The target is NuoE, a subunit of NADH-quinone oxidoreductase (respiratory complex I). The site combines two helical stretches with their adjoining loops, and the binder is an 86-residue helical miniprotein.

Target sequence: MHIPEDNPQYKALKREIIRYRRKPGPLIQVLHRAQEIFGYLPKEVQFFVAKELNVPLSSVYGVVTFYNFFRTEPVAKHIINICMGTACHVKGAANVAEALSRELGIKIGETTEDKMFTLSTARCFGACGLAPVMMINDEVYGKLTPEKAVEIVKKYREEHGGA

Starting binder: GVERELERLMRRWARLSEDDFDEKYRVADEFYRKLREVLGEREARRIKRRADREFERHLRRGDPYRAMNALFQKMYRGMLEIRRRQ

In silico complex, binder last:
């Protein structure tokens, strides 16, 4: 299967893979970053990791299923990823993260009680000109303020058919 | 038997360097499979759940070295504890 390189979640994952692939034992660290970006590790993401690291898919699957931390099923309807790269941090990504944490009643890394949102952070999405940036699933939202980010999330909450 | 294989895996683990992530995974996975054979599914799962909690705790803190080591150590100590009761 060929995964589109234009997808911002896959772009972010590719950057993490490049970061780790020359280090010892990159698989666990790459899978951890992948789970932060996608919220879970579907077969498509596992395949992409196997291909990019040049390891057998069966090895990736083995690691994913051995460590209970890794999820092959979604935990929440939406995964919110706030970019915490240098450009976004300088332009106030922490304030965006704090506002969303307060609005949703959860910390970074947690999922809302109704399973609607997981709040996460990731490194650069390749959208530095739009900082501060977040993704909700595979949709990118830039030039954020705390207020704007909260407004966007509230619109997702209002979309009941998305459940 | 299977108990001698657990001892072999423990010796193999002791010789691994801090950077042998892939081999540490393989040893831990093999150790858990043998643990199920020796202790039965229920006891092995109980030990693994405790080990998984340690793995998660350290991995979330950004310390994969400790995550790998803590998981294996927890499985090893769990096995020893059950053996001492027998």
């Amino acid at each position: 299967m060929h995964i589109p390189e234009d997808n911002p979640q896959y772009k972010a994952l590719k950057r993490e893979i490049i970061r780790y692939r020359r280090k010892p034992g990159p698989l666990i660290q790459v899978l951890h970053r992948a789970q932060e970006i996608f919220g879970y590790l579907p077969k498509e993401v596992q395949f992409f990791v196997a291909k990019e690291l040049n390891v057998p898919l069966s090895s990736v699957y083995g690691v994913v299923t051995f460590y209970n931390f890794f999820r092959t099923e979604p935990v929440a309807k939406h995964i919110i990823n706030i970019c915490m790269g240098t450009a976004c941090h300088v332009k106030g990504a922490a304030n965006v993260a704090e506002a969303l944490s307060r609005e949703l009643g959860i910390k970074i890394g947690e999922t809302t009680e109704d399973k609607m949102f997981t709040l996460s952070t990731a490194r650069c999405f390749g959208a530095c000109g739009l900082a501060p940036v977040m993704m909700i699933n595979d949709e990118v939202y830039g030039k954020l303020t705390p207020e704007k980010a909260v407004e966007i999330v509230k619109k997702y909450r209002e979309e009941h058919g998305g459940a | 038997g299977v108990e001698r294989e657990l001892e072999r895996l423990m010796r193999r683990w002791a010789r691994l360097s801090e950077d042998d992530f892939d081999e540490k995974y393989r040893v831990a996975d093999e150790f858990y499979r043998k643990l199920r054979e020796v202790l039965g599914e229920r006891e092995a799962r109980r030990i693994k759940r405790r080990a998984d909690r340690e793995f998660e705790r350290h991995l979330r803190r950004g310390d994969p070295y400790r995550a790998m080591n803590a998981l294996f150590q927890k499985m090893y100590r769990g096995m020893l504890e059950i053996r001492r009761r027998q």

One side of the site runs from target Pro24 to His32, and the other from Gly62 to Phe70. All structures and outcomes here are computed predictions, and real binding may differ.

## Trial 1

Carrying p.Tyr25Ala, p.Glu56Ala and p.Leu59Met, the binder is predicted to bind less well than the starting design. Binder Tyr25 hydrogen-bonds to the backbone of target Gly62 and lies against Gly62, Val63, Phe66 and Tyr67; alanine reaches only Tyr67. Binder Ala56 hardly meets target Phe69, while Met59 keeps the leucine's partners. Losing the tyrosine ring is the likeliest cost.

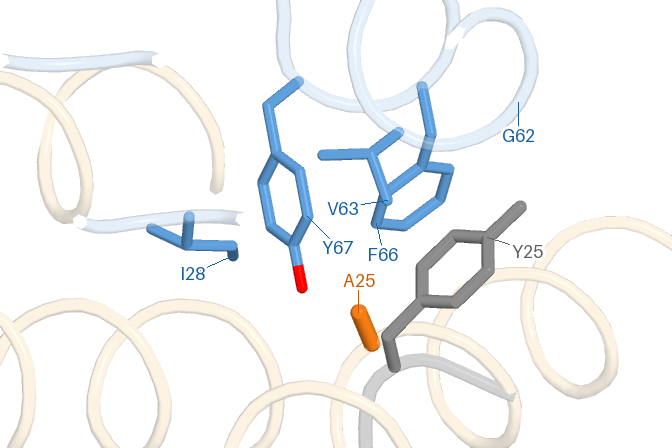
p.Tyr25Ala near target Gly62, Val63, Phe66 and Tyr67, with the old side chain gray, the new one orange and target residues blue. Only one of the repeated predictions is pictured each time, with dashes for its possible hydrogen bonds; the text counts only contacts that most of the models share.

## Trial 2

Together, p.Asp19Asn, p.Phe21Tyr and p.Arg60Val are predicted to be unfavorable for binding. Binder Asn19 still touches target Pro24, and Tyr21 adds that contact. Binder Val60 removes a positive charge near target Arg71 and reaches His32. Binder Met68 does lose target Tyr67, but the contacts offer no clear explanation.

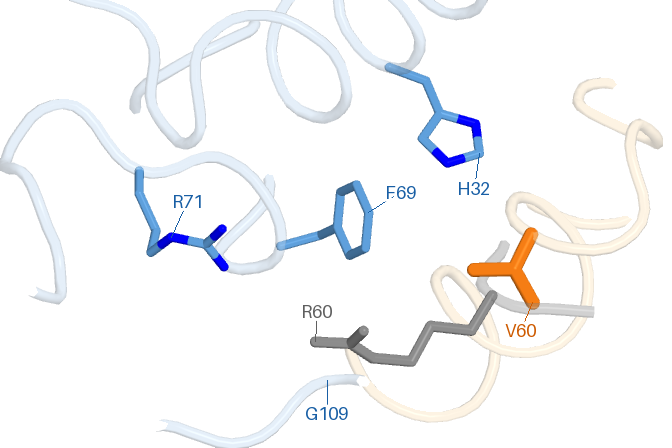
p.Arg60Val beside target His32, Phe69 and Arg71.

## Trial 3

Next to the starting design, the variant with p.Asp29Arg, p.Leu59Met and p.Leu71Phe is predicted to bind better. Binder Arg29 stays against target Phe66, and binder Phe71 sets a ring against target Phe66 and Tyr67, plausibly suiting these aromatic neighbors. Binder Met59 gains a backbone hydrogen bond with target His32, and binder Asp52 gains one to the backbone of target Asn68. No substitution can be credited alone. All three carry forward in the best design so far.

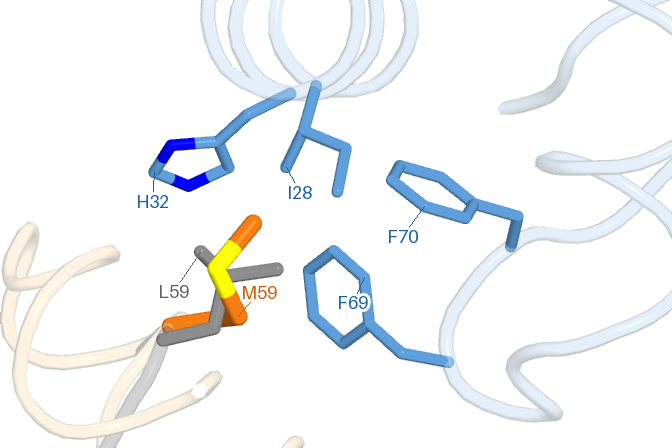
p.Leu59Met among target Ile28, His32, Phe69 and Phe70.

## Trial 4

With p.Met10Lys, p.Ala28Ser and p.Glu56Ser, predicted binding is about unchanged from the best design so far. Binder position 10 has no steady target contact either way. Binder Ser28 and Ser56 keep their contacts with target Phe66 and Phe69, respectively, so small side chains seem sufficient there. The substitutions are not kept.

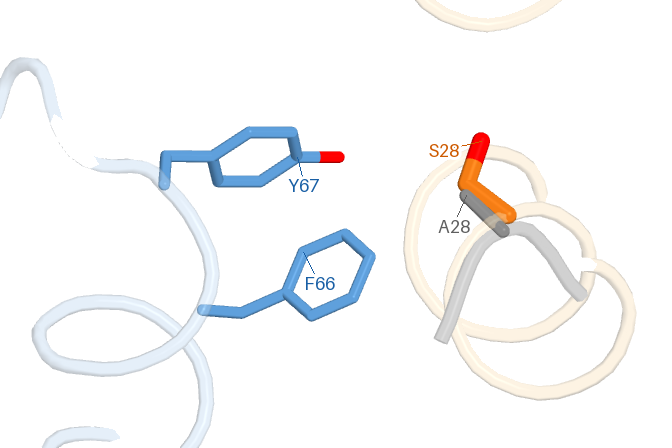
p.Ala28Ser beside target Phe66 and Tyr67.

## Trial 5

The combination of p.Ala28Lys, p.Phe55Asp and p.Met59Phe is predicted to be strongly unfavorable. The variant has no reliable docked arrangement, so its contacts are unknown. Binder Phe55 normally rests on target Tyr67, Phe69 and Phe70, where a charged aspartate would probably fit poorly. Lysine replacing the binder's small Ala28 could also crowd target Phe66.

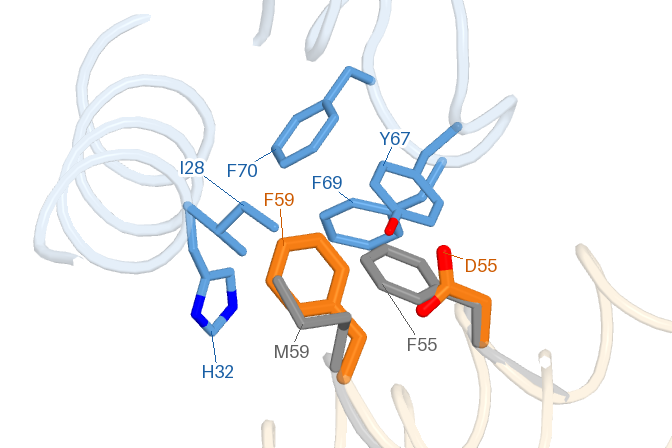
p.Met59Phe and p.Phe55Asp laid onto the earlier design's pose, near target His32, Tyr67, Phe69 and Phe70.

## Trial 6

Next to the best design so far, the p.Arg29Met, p.Tyr32Phe and p.Phe71Ile variant is predicted to bind far worse. All three binder positions border target Phe66. Met29 maintains that contact, Phe32 only grazes the ring, and Ile71 retains just target Tyr67. Binder Asp52 also loses its bond to the target Asn68 backbone. A looser enclosure of Phe66 may account for the drop.

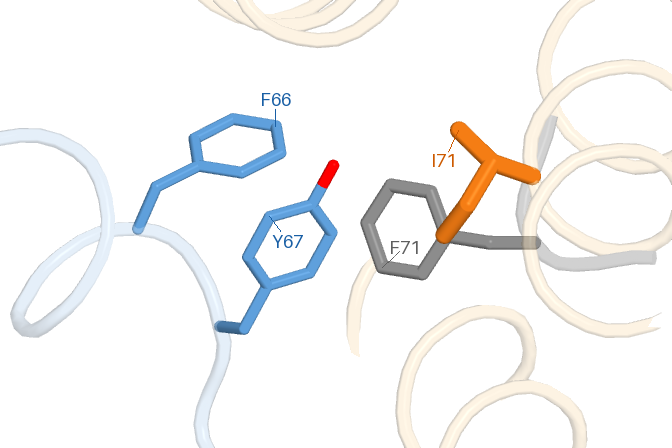
p.Phe71Ile beside target Phe66 and Tyr67.

## Trial 7

Carrying p.Tyr25Phe, p.Arg60Val and p.Pro64Glu, the binder is severely impaired in predicted binding, and its placement is uncertain. Phenylalanine lacks the hydroxyl with which binder Tyr25 can bond to the target Gly62 backbone. Binder position 64, previously just brushing target Gln29, acquires a charge. Either change could contribute.

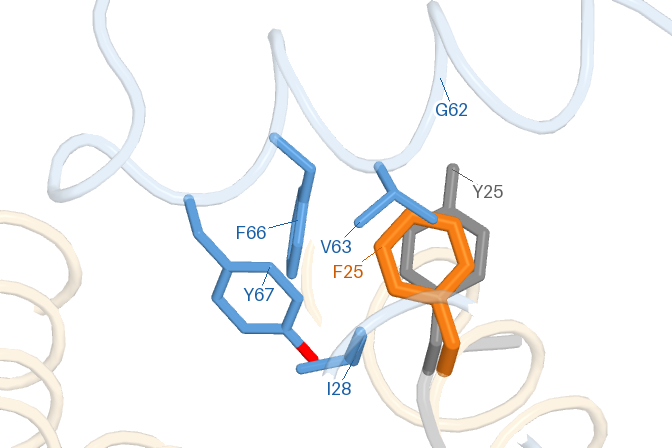
p.Tyr25Phe laid onto the earlier design's pose, near target Gly62, Val63, Phe66 and Tyr67.

## Trial 8

Together, p.Asp19Asn, p.Asp22Gly and p.Met59Phe are expected to be very unfavorable. Binder Asn19 keeps target Pro24, but Gly22 gives up target Gly25. Binder Phe59 adds target Ile28 and Phe70 while losing the backbone bond with His32, and binder Tyr25 loses target Tyr67. The bulky ring may be displacing its neighbors, so extra contacts need not mean a better fit.

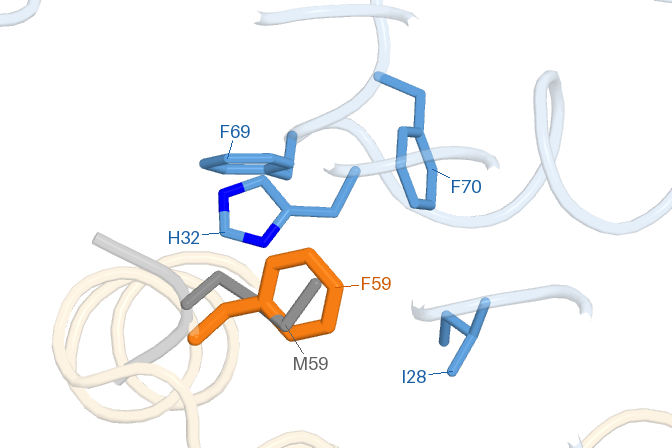
p.Met59Phe among target Ile28, His32, Phe69 and Phe70.

## Trial 9

The variant with p.Phe21Pro, p.Phe55Met and p.Phe71Ile is predicted to bind much worse than the best design so far. Binder Pro21 keeps target Gly25 but loses Gln29. Binder Met55 and Ile71 retain only target Tyr67, giving up their contacts with Phe69, Phe70 and Phe66. Removing three rings probably leaves too little of the target's nonpolar surface covered.

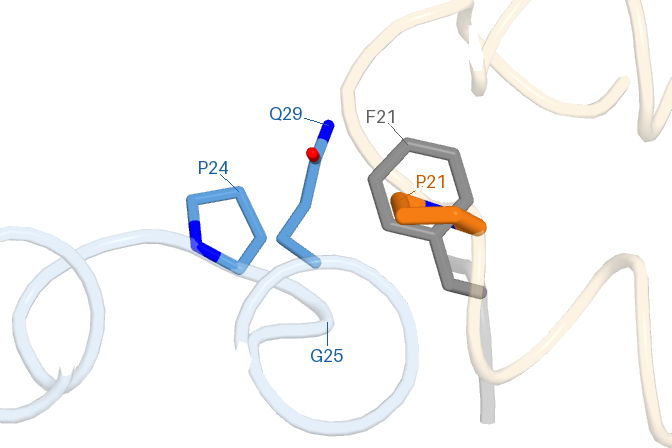
p.Phe21Pro near target Pro24, Gly25 and Gln29.

## Trial 10

With p.Phe21Tyr, p.Ile47Val and p.Met59Ala, modelled binding stays about level, and the best design so far stands. Binder Tyr21 scarcely reaches target Gly25, and position 47 remains outside the interface. Binder Ala59 stops packing against target His32 but keeps the backbone bond and its contact with Phe69. Binder Tyr65 newly engages target Gly25, Ile28 and Gln29, which may offset the losses.

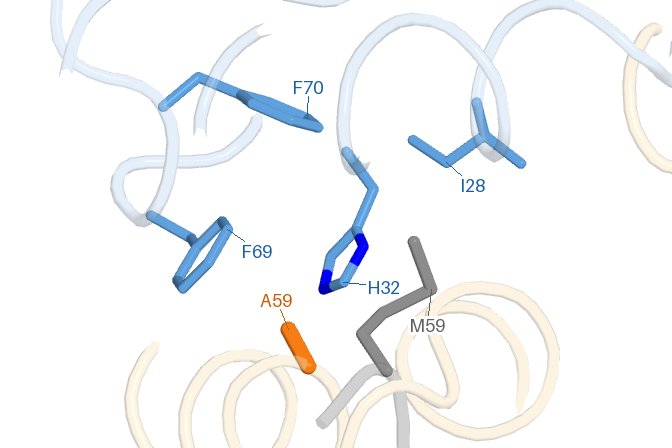
p.Met59Ala among target Ile28, His32, Phe69 and Phe70.

## Trial 11

The set p.Phe21Tyr, p.Glu56Asp and p.Met59Tyr is predicted to be highly unfavorable, and no dependable complex emerges. Since binder Tyr21 is tolerated in trial 10, suspicion falls on positions 56 and 59, which both border target Phe69. Like phenylalanine, tyrosine may be too bulky at binder position 59.

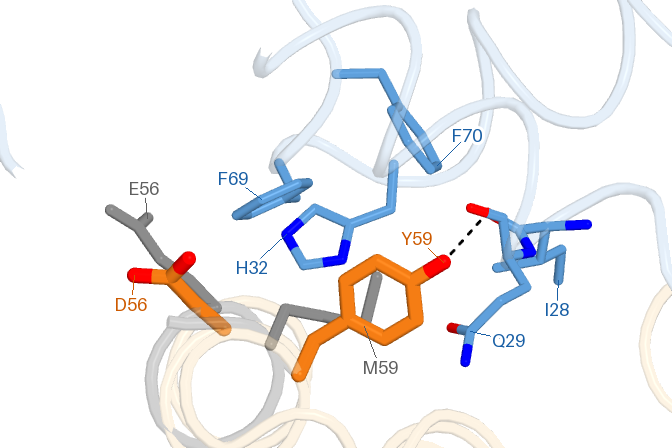
p.Met59Tyr and p.Glu56Asp near target Ile28, His32, Phe69 and Phe70.

## Trial 12

Next to the best design so far, the p.Phe21Thr, p.Tyr32Met and p.Met59Glu variant is expected to bind far worse. It too lacks a trustworthy placement. The binder gives up rings that meet target Gly25, Gln29 and Phe66, and gains a charge where Met59 rests on target His32 and Phe69. Their separate effects are unknown.

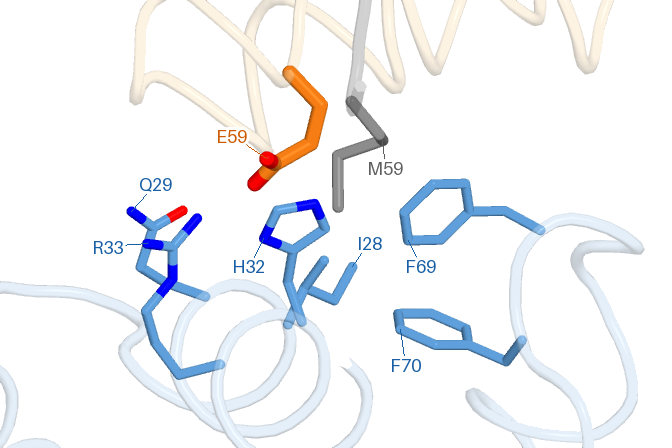
p.Met59Glu near target His32, Arg33, Phe69 and Phe70.

## Trial 13

Carrying p.Tyr25Leu, p.Arg29Lys and p.Phe71Asp, the binder is impaired in predicted binding. Binder Leu25 preserves nonpolar contact with target Val63, Phe66 and Tyr67 but loses Gly62 and its hydrogen bond. Binder Lys29 stays on target Phe66, whereas Asp71 leaves it. Binder Phe21 shifts toward target Leu27, Ile28 and Val63, apparently without making up the difference.

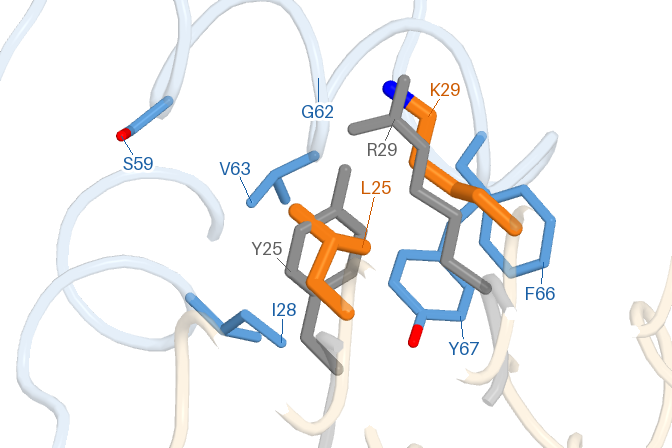
p.Tyr25Leu and p.Arg29Lys near target Gly62, Val63, Phe66 and Tyr67.

## Trial 14

Together, p.Asp22Gly, p.Tyr25Gln and p.Phe55Leu are unfavorable in the prediction. Binder Gly22 loses target Gly25, and Leu55 keeps target Tyr67 and Phe69 but not Phe70. Binder Gln25 forms a hydrogen bond to target Tyr67, yet abandons Gly62 and Phe66. That new bond seems a poor substitute for the tyrosine's broad contact.

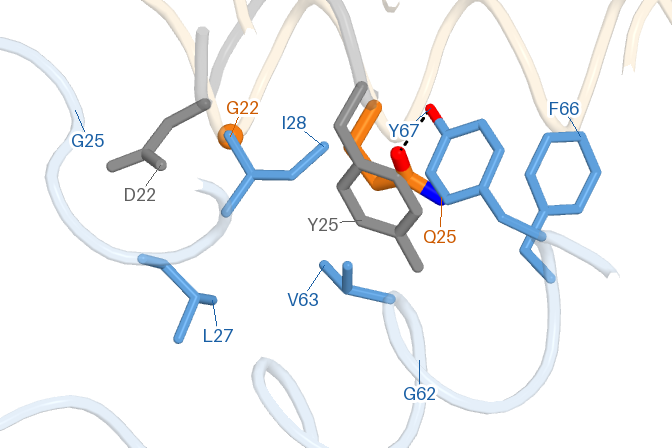
p.Tyr25Gln and p.Asp22Gly near target Gly25, Gly62, Val63, Phe66 and Tyr67.

## Trial 15

The p.Arg29Ile, p.Asp52Ser and p.Glu56Tyr variant is predicted to bind far worse than the best design so far. Binder Asp52 hydrogen-bonds to both the backbone and side chain of target Asn68, and the shorter serine keeps only the side-chain bond. Binder Ile29 and Tyr56 still meet target Phe66 and Phe69, respectively. The lost bond may matter, though the contacts only partly explain so large a decline.

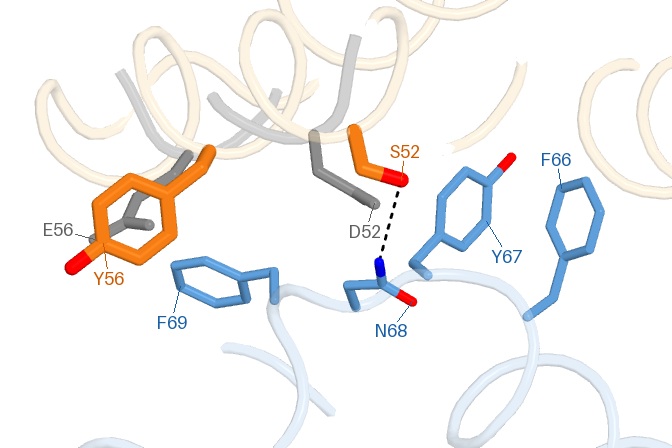
p.Asp52Ser and p.Glu56Tyr near target Asn68 and Phe69.

## Trial 16

With p.Phe21Pro, p.Ala28Leu and p.Lys48Arg, the binder is greatly impaired in modelled binding. Binder Pro21 trades target Gln29 for Pro24, and Leu28 extends to target Tyr67. Binder Arg48 keeps the hydrogen bond to the target Phe66 backbone but no longer packs against that residue, and binder Asp52 loses its bond to the target Asn68 backbone. Crowding near Phe66 is one possible cause, and proline straining the binder's second helix is another.

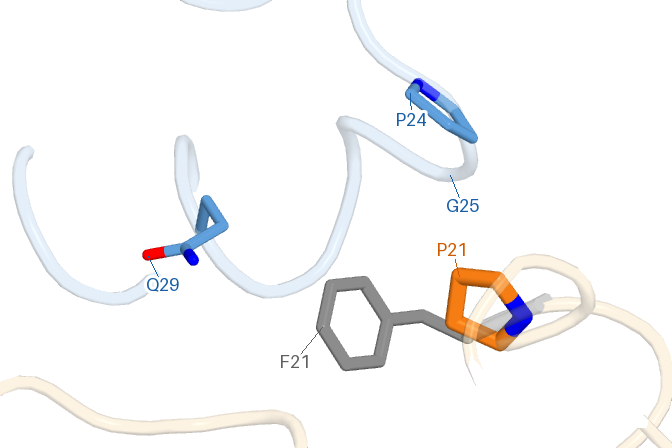
p.Phe21Pro near target Pro24, Gly25 and Gln29.

## Trial 17

The combination of p.Trp13Tyr, p.Glu56Ser and p.Pro64Ile is predicted to be favorable for binding. Where binder Pro64 only skims target Gln29, isoleucine settles against both Gln29 and the nonpolar Ile28. Binder position 13 makes no steady target contact, and Ser56, already part of a neutral variant in trial 4, stays on target Phe69. Ile64 is thus the likeliest source of the gain, though it is not tested alone. All three carry forward in the best design so far.

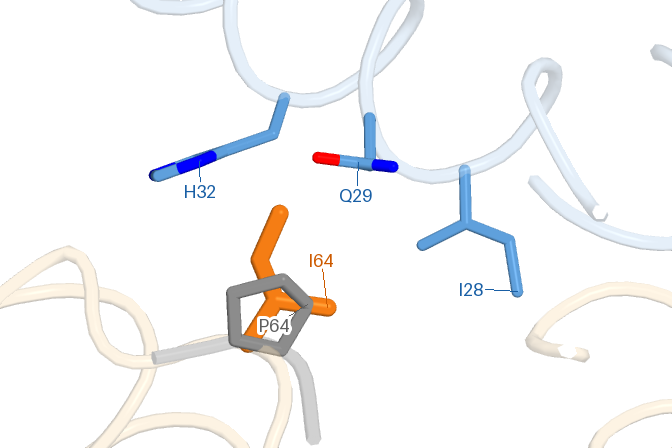
p.Pro64Ile beside target Ile28, Gln29 and His32.

## Trial 18

Next to this new best design, the p.Phe21Ser, p.Tyr25Phe and p.Phe55Val variant is predicted to bind worse. Binder Ser21 exchanges contact with target Gln29 for a hydrogen bond to the Gly25 backbone. Binder Phe25 keeps most of the tyrosine's packing but loses target Ile28 and the bonds to the Gly62 and Val63 backbones. Binder Val55 no longer reaches target Phe69. The missing hydroxyl and the smaller side chain at 55 probably both contribute.

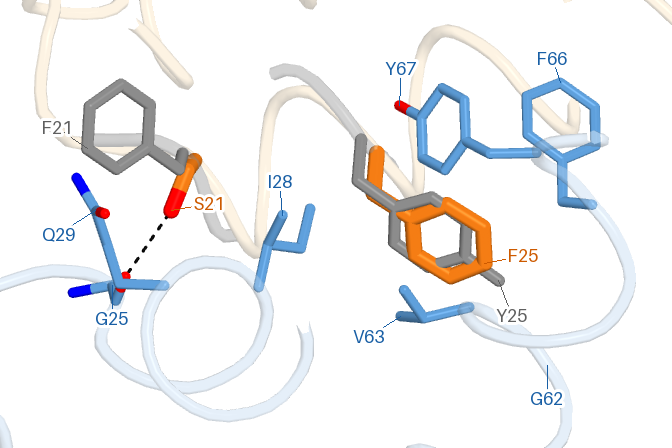
p.Tyr25Phe and p.Phe21Ser near target Gly25, Gln29, Gly62, Val63 and Phe66.

## What the predictions favor

The best design overall comes from trial 17 and carries p.Trp13Tyr, p.Asp29Arg, p.Glu56Ser, p.Leu59Met, p.Pro64Ile and p.Leu71Phe. It has a confidently modelled interface and is predicted to bind far better than the starting design.

Final binder: GVERELERLMRRYARLSEDDFDEKYRVAREFYRKLREVLGEREARRIKRRADREFSRHMRRGDIYRAMNAFFQKMYRGMLEIRRRQ

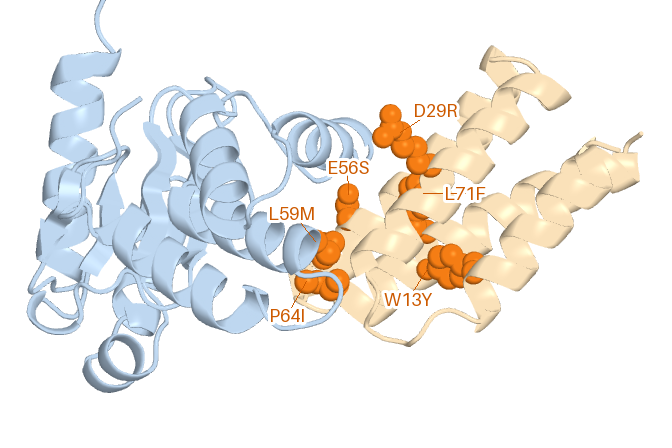
The final complex, with the target pale blue, the binder pale orange and side chains that differ from the start shown as orange spheres.

The predictions favor aromatic side chains against the target's Phe66, Tyr67 and Phe69, supported by hydrogen bonds to its backbone. Binder Tyr25 supplies both, packing broadly while bonding to target Gly62 and Val63. Binder Phe55 covers target Tyr67 and Phe69, and binder Phe71 covers Phe66 and Tyr67. Every variant replacing one of these three binder residues fares worse, although always alongside other substitutions.

Around this core, the favored binder has Arg29, Tyr32 and Lys48 against target Phe66, Asp52 bonding to target Asn68, and a nonpolar Ile64 against target Ile28 and Gln29. Small residues, alanine or serine at binder position 28 and serine at 56, appear sufficient, and position 59 accommodates methionine or alanine.

The changes to avoid, as inferred from these combined substitutions, are rings or glutamate at binder position 59, large side chains at 28, proline at 21, glycine at 22, and negative charges at 55, 64 or 71, beside the target's nonpolar surface.